A tryptophan sits in a loop just ahead of the Cys-Pro-Ile-Cys motif of our target, a thioredoxin family protein from Sphingomonas. Its broad indole ring is the landmark of the site addressed by an 83-residue minibinder.

Target sequence: MRVTNIILAVLAMTASADVQANGFRSFEPSTFATIQQHQSPAIVFVHATWCPICKSQEATIKKLLATPRFKNVSVLTIDFDSQKQLWQKFGATAQSTIIGFHGRRETSRLAYETDPAKIEAVLASTLR

Starting binder: QMKTYELKLKPINKKIGLMAVFVDGEELQFQIDKDGKIYGGGKSKLYKKIAKQLKKNRKKILKLFKKSLELNKTLPFEIEVEE

Structure prediction before any mutation:
Amino acid sequence: MRVTNIILAVLAMTASADVQANGFRSFEPSTFATIQQHQSPAIVFVHATWCPICKSQEATIKKLLATPRFKNVSVLTIDFDSQKQLWQKFGATAQSTIIGFHGRRETSRLAYETDPAKIEAVLASTLR
Amino acid sequence: QMKTYELKLKPINKKIGLMAVFVDGEELQFQIDKDGKIYGGGKSKLYKKIAKQLKKNRKKILKLFKKSLELNKTLPFEIEVEE
């Protein structure tokens, strides 16, 4: 319960939570709707925990998010194995799919790609 | 009974190959790393049987992955699965 963790879990005494280990949040319709309403930059990331391609993409995205240019890009994850109807609504067909949005507008997408420059281009597309 | 499945192996980068097969209009996907480890998360009985056969053949598939990298081409291969 987050209530029992009012102050203490955040005290960084919890080793696994001592760092913001991921800048990624699970896709929630309400979160995405807020992003769309505010014209904010976002990535929808269709991934699977077993997926080496996804891990390579994740590492690149996290590195980019740590830079000032991309620090405000939201990354919303969809699980390929358990959320098929959801990623189908985005027109994805595979794990390793990265879809860029500026608010309501899809700006770019790629699948199966691990080239950091190509991944950066998708994040850059969300900024406008 | 033994059934033959044709998969296609695509080199994604020097470390990872993508393997896929279409069965009944659905694409079943697997990955192989540079050390020959096979990855996949599908839960169906057929998926797991295919995964098992891929793991049994990992040395041969790893050689195919290296060839696919060298040629920069998607290469087909077959496996047999007891059903």

All structures and binding changes described here are a computational model's predictions, not laboratory observations.

On the target, Trp50, Gln95, Tyr112 and Thr114 lie in loops, while Pro52 and Ile53 belong to a helix. The binder meets them mainly with its strands. Each mutant is compared with the parent sequence, meaning the best design so far, and only an improvement replaces that parent.

The A20K mutant likely forms a better interface than the parent sequence, so the mutation is carried forward. Ala20, on the binder's second strand, has no lasting contact with the target, whereas lysine reaches the target's Tyr112. Lysine's methylene groups can lie against an aromatic ring, although a new contact alone does not establish the cause of a gain.

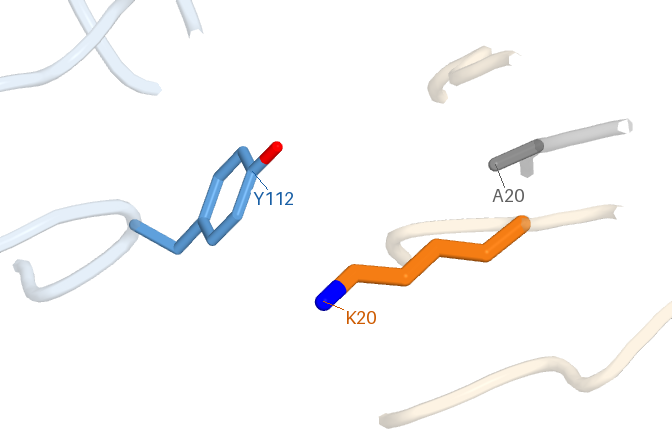
A20K beside target Tyr112, with the old side chain in gray, the new one in orange and the target in blue. Only one of the repeated predictions is pictured each time, with dashes for its possible hydrogen bonds; a bond that most other predictions lack is treated as absent in the text.

By the model's reckoning, I12K makes a far weaker binder than the parent sequence. Ile12, on the binder's first strand, rests against the target's Ile53 and Tyr112. With lysine there, the model cannot place the binder reliably. A plausible reading is that a charged side chain suits this largely nonpolar patch poorly.

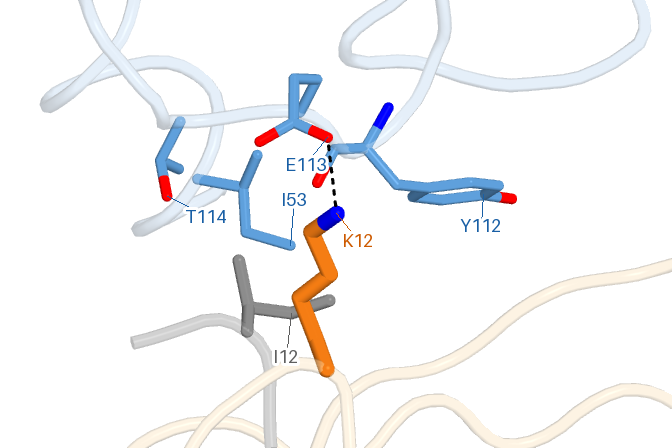
I12K with target Ile53, Tyr112, Glu113 and Thr114.

Under G40A, predicted affinity moves upward, and the parent sequence becomes A20K/G40A. This binder loop residue only grazes the target's Trp50, both as glycine and as alanine, so the contacts do not explain the gain. Alanine allows fewer backbone conformations and may steady the loop.

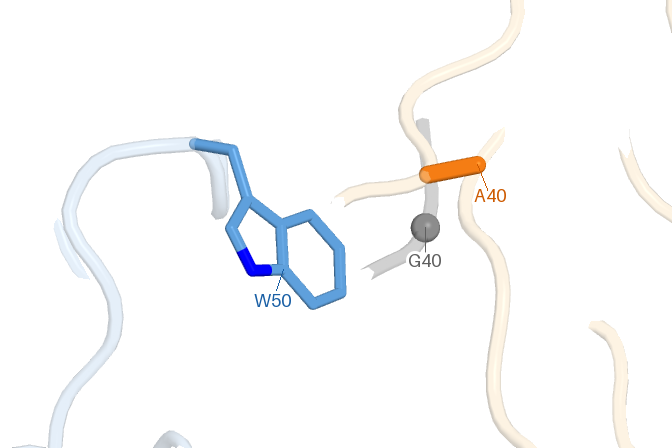
G40A beside target Trp50.

For K20Y, the affinity prediction comes back essentially flat, and the binder keeps Lys20. In the current parent, that lysine merely brushes the target's Tyr112. Tyrosine makes no steady contact, although the binder's Gln29 picks up one with the target's Ala94. The tie suggests that position 20 does not specifically require a positive charge.

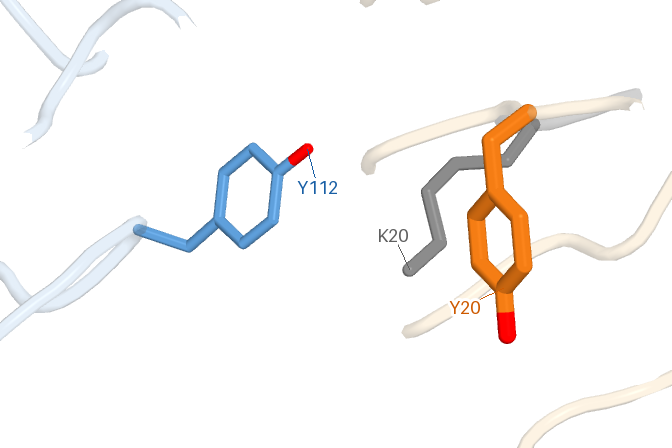
K20Y beside target Tyr112.

With Q31V in place, the binder is predicted to underperform the parent sequence by a wide margin. Gln31, on the binder's third strand, lies against the target's Pro52 and Ile53 and hydrogen-bonds to the Ile53 backbone. Valine retains only the proline contact. It is shorter and has no side-chain amide, so lost reach and the lost hydrogen bond probably both matter.

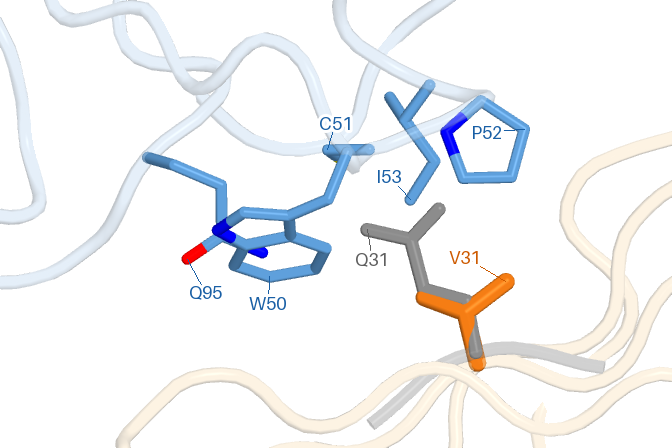
Q31V with target Trp50, Cys51, Pro52, Ile53 and Gln95.

The modelled interface of I12Y is far worse than that of the parent sequence. The binder's Ile12 now nestles among the target's Ile53, Tyr112 and Thr114, while the tyrosine mutant has no dependable binding arrangement. Its large, rigid ring may not fit the space that isoleucine fills.

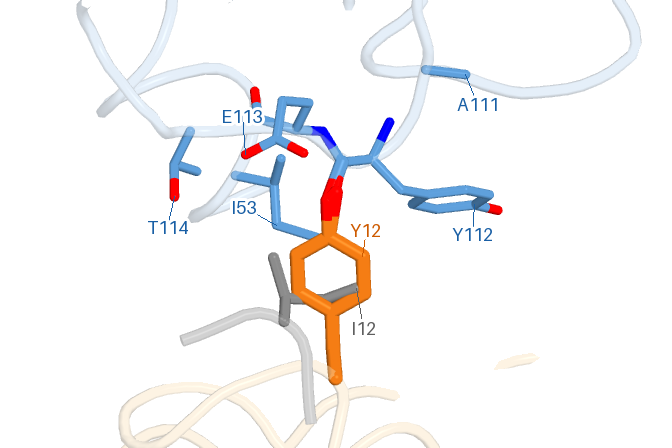
I12Y with target Ile53 and the stretch from Ala111 to Thr114.

The model reckons Q31N a weaker binder than the parent sequence. Asparagine keeps glutamine's amide but is one methylene shorter. It still touches the target's Pro52, yet loses both the packing and the backbone hydrogen bond at Ile53. Having the same chemical group is apparently insufficient when that group cannot reach its partner.

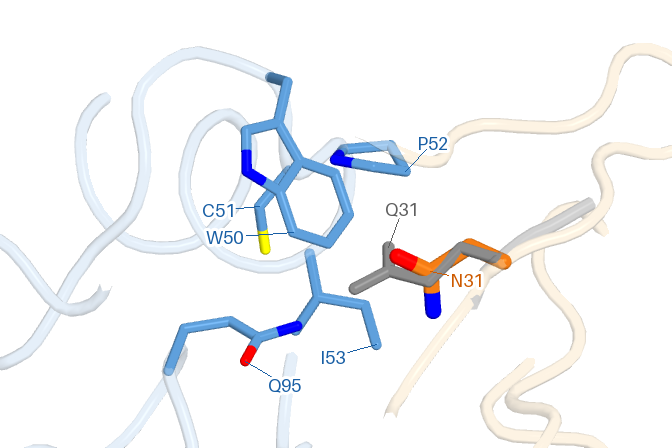
Q31N with target Trp50, Cys51, Pro52, Ile53 and Gln95.

Under I12L, predicted affinity falls steeply. Where isoleucine contacts the target's Ile53, Tyr112 and Thr114, leucine leaves the binder's placement uncertain. The two residues are similarly hydrophobic isomers, but isoleucine branches at the beta carbon and leucine one carbon farther out. This points to shape, or perhaps isoleucine's greater preference for strands, as important here.

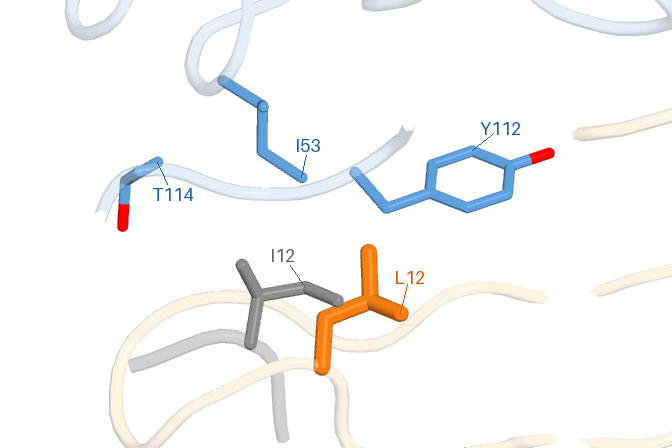
I12L with target Ile53, Tyr112 and Thr114.

Q29L is flagged for a drop in predicted affinity. In the parent sequence, Gln29 on the binder's third strand leans on the target's Tyr112. Leucine keeps that contact and adds the target's Ala94, so lost packing does not account for the result. Touching more of the target is no guarantee of a better design.

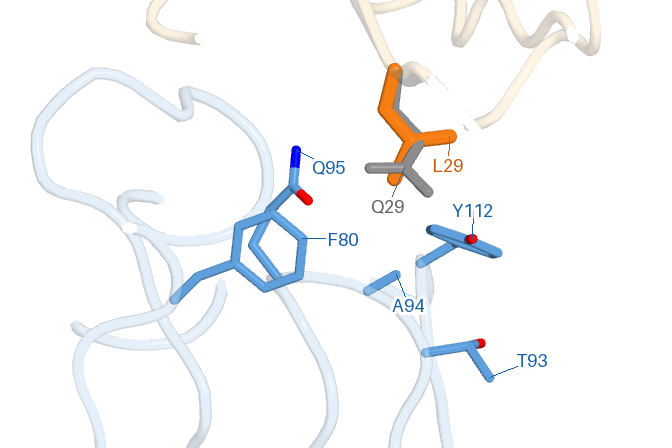
Q29L with target Phe80, Thr93, Ala94, Gln95 and Tyr112.

With L18N in place, the binder is expected to fall far short of the parent sequence. Leu18, on the binder's second strand, presses against the target's Tyr112, and the mutant yields no trustworthy complex. Asparagine has roughly leucine's outline but is polar, and its amide is probably costly to take out of water and set against this ring.

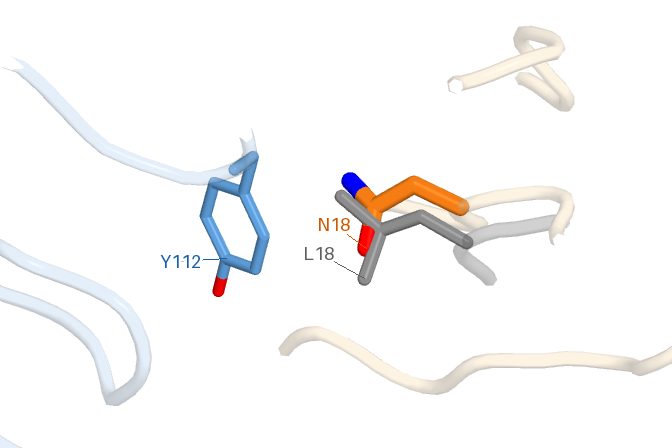
L18N beside target Tyr112.

I12T gives a much poorer computed interface than the parent sequence. Threonine preserves the beta branch and the contacts with the target's Ile53 and Thr114, but loses Tyr112. Elsewhere, the binder's Tyr39 loses touch with the target's Trp50. Branching alone seems insufficient without isoleucine's nonpolar bulk.

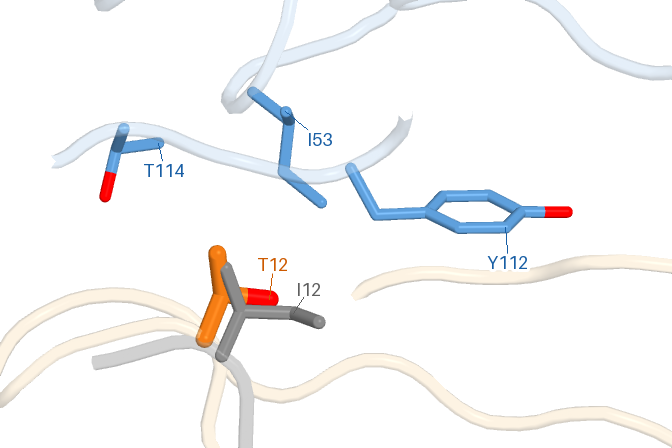
I12T with target Ile53, Tyr112 and Thr114.

By the model's estimate, I12D binds far more weakly than the parent sequence. Isoleucine's packing against the target's Ile53, Tyr112 and Thr114 gives way to an unresolved binding geometry. Aspartate is short, charged and strongly hydrated. Taken with the lysine mutant, it suggests that neither charge can stand in for a fitted hydrocarbon side chain.

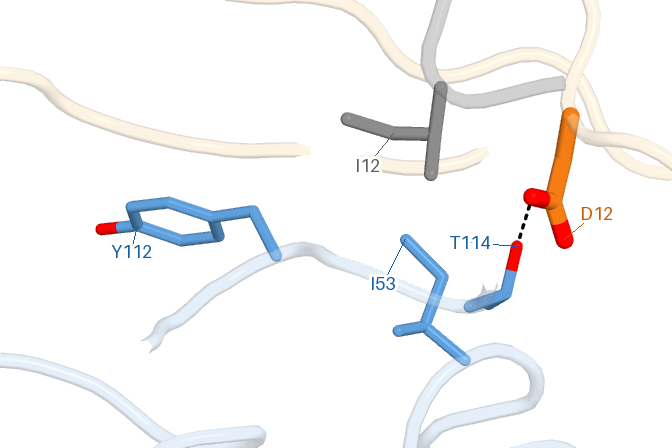
I12D with target Ile53, Tyr112 and Thr114.

Under L18M, computed affinity moves downward. Methionine maintains leucine's contact with the target's Tyr112 and also reaches Ile53, so the contacts offer no obvious reason. One possibility is that its flexible chain pays more to be held still than compact leucine does. The loss is milder than with asparagine, consistent with a nonpolar preference.

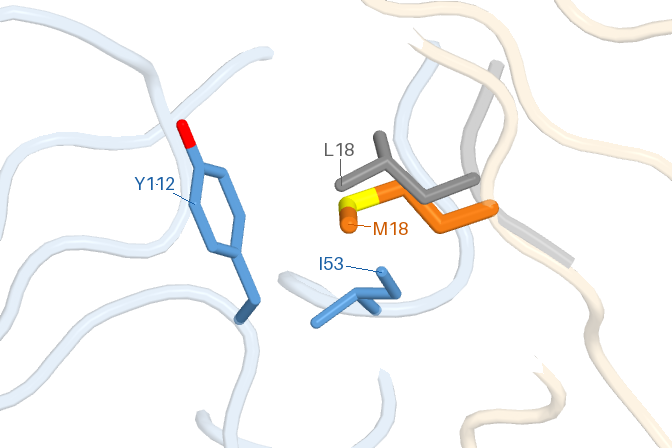
L18M with target Ile53 and Tyr112.

Q29P registers about the same predicted affinity as the parent sequence and is not kept. Proline trades glutamine's contact with the target's Tyr112 for contacts with Trp50 and Gln95, and the binder's Gln31 also meets Trp50. These additions may offset the lost contact and the usual cost of placing proline in a strand.

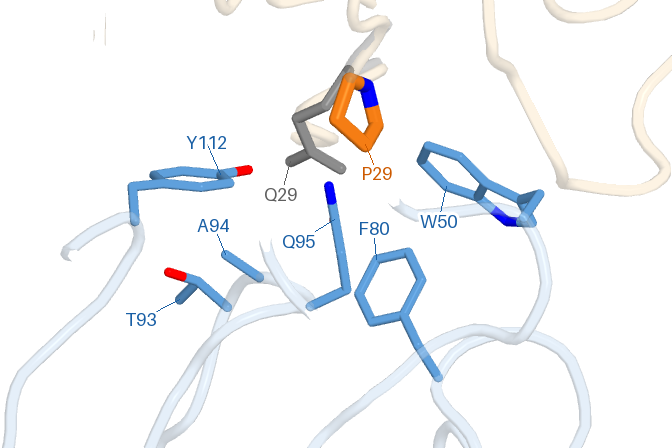
Q29P with target Trp50, Phe80, Thr93, Ala94, Gln95 and Tyr112.

With Q29T in place, the binder is predicted to outperform the parent sequence, which now becomes A20K/Q29T/G40A. Glutamine's packing against the target's Tyr112 is replaced by a hydrogen bond from threonine to the target's Gln95. Gln29 also bonds to Gln95 in the starting design, so the partner is not new. Threonine, short and well suited to strands, may simply hold that bond more consistently.

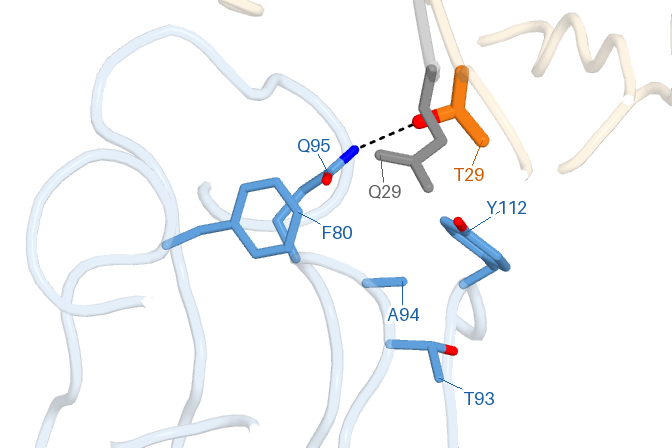
Q29T with target Phe80, Thr93, Ala94, Gln95 and Tyr112.

The interface predicted for Y39M is far worse than that of the parent sequence. Tyr39, on the binder's fourth strand, lies against the target's Trp50 and Pro52, and with methionine the model finds no convincing way to dock the binder. Aromatic rings pair well with both tryptophan and proline, and a flexible thioether probably cannot replace that flat surface.

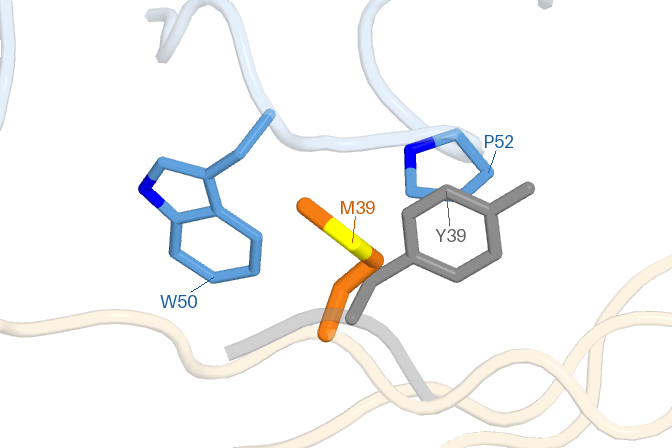
Y39M, with the mutant laid onto the earlier design's pose, beside target Trp50 and Pro52.

I12L, tried again now that the binder carries Thr29, is reckoned by the model to bind far more weakly than the parent sequence. Here Ile12 touches the target's Ile53 and Thr114, and leucine once more leaves the complex ill defined. The same outcome in two backgrounds strengthens the inference that isoleucine's particular shape matters.

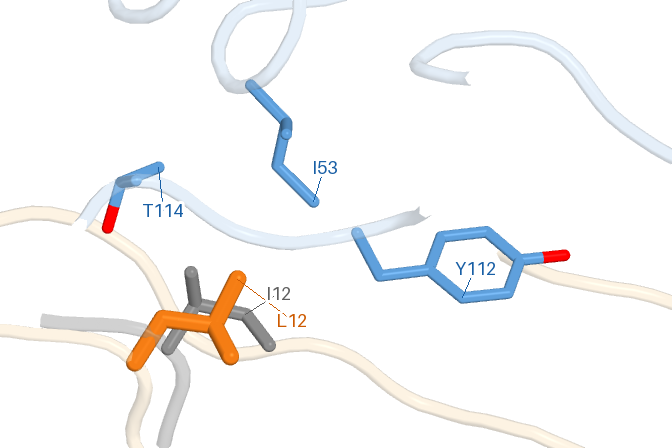
I12L in the Thr29 background, with target Ile53, Tyr112 and Thr114.

The best design overall is A20K/Q29T/G40A, predicted to be far better than the starting binder and to form a confidently modelled interface.

Final binder: QMKTYELKLKPINKKIGLMKVFVDGEELTFQIDKDGKIYAGGKSKLYKKIAKQLKKNRKKILKLFKKSLELNKTLPFEIEVEE

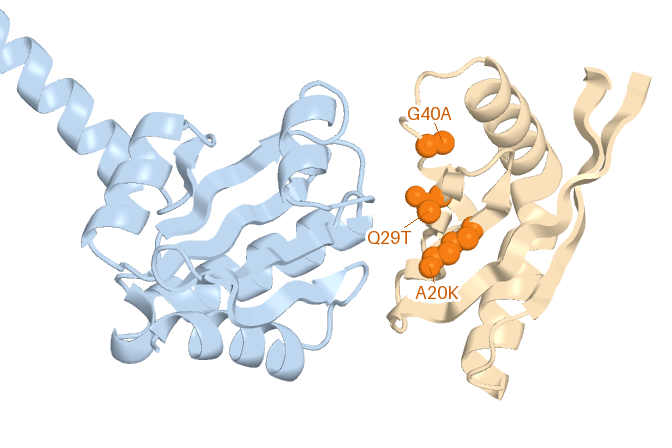
The final complex, with the target in pale blue, the binder in pale orange and the side chains changed by A20K/Q29T/G40A as orange spheres.

For this target, the predictions favor a closely fitted nonpolar surface supported by well-placed hydrogen bonds. Four binder positions appear to carry the interface. Position 12 calls for isoleucine against the target's Ile53 and Thr114, and position 18 for leucine against Ile53 and Tyr112. Position 31 favors glutamine, long enough to bond to the target's Ile53 backbone, and position 39 favors tyrosine's ring against Trp50 and Pro52. Around them, the binder's Ile16 contacts the target's Pro52 and Ile53, while its Asn13 and Glu27 hydrogen-bond to the target's Thr114 and Tyr112 respectively, though no mutant tests these three.

The predicted gains come from outside that core: a small polar threonine at binder position 29, alanine in the loop at 40, and lysine at 20, where tyrosine does about as well. The predictions argue against charge, polarity, extra bulk or altered branching at 12, a polar or more flexible residue at 18, leucine at 29, a shorter side chain at 31, and loss of the ring at 39.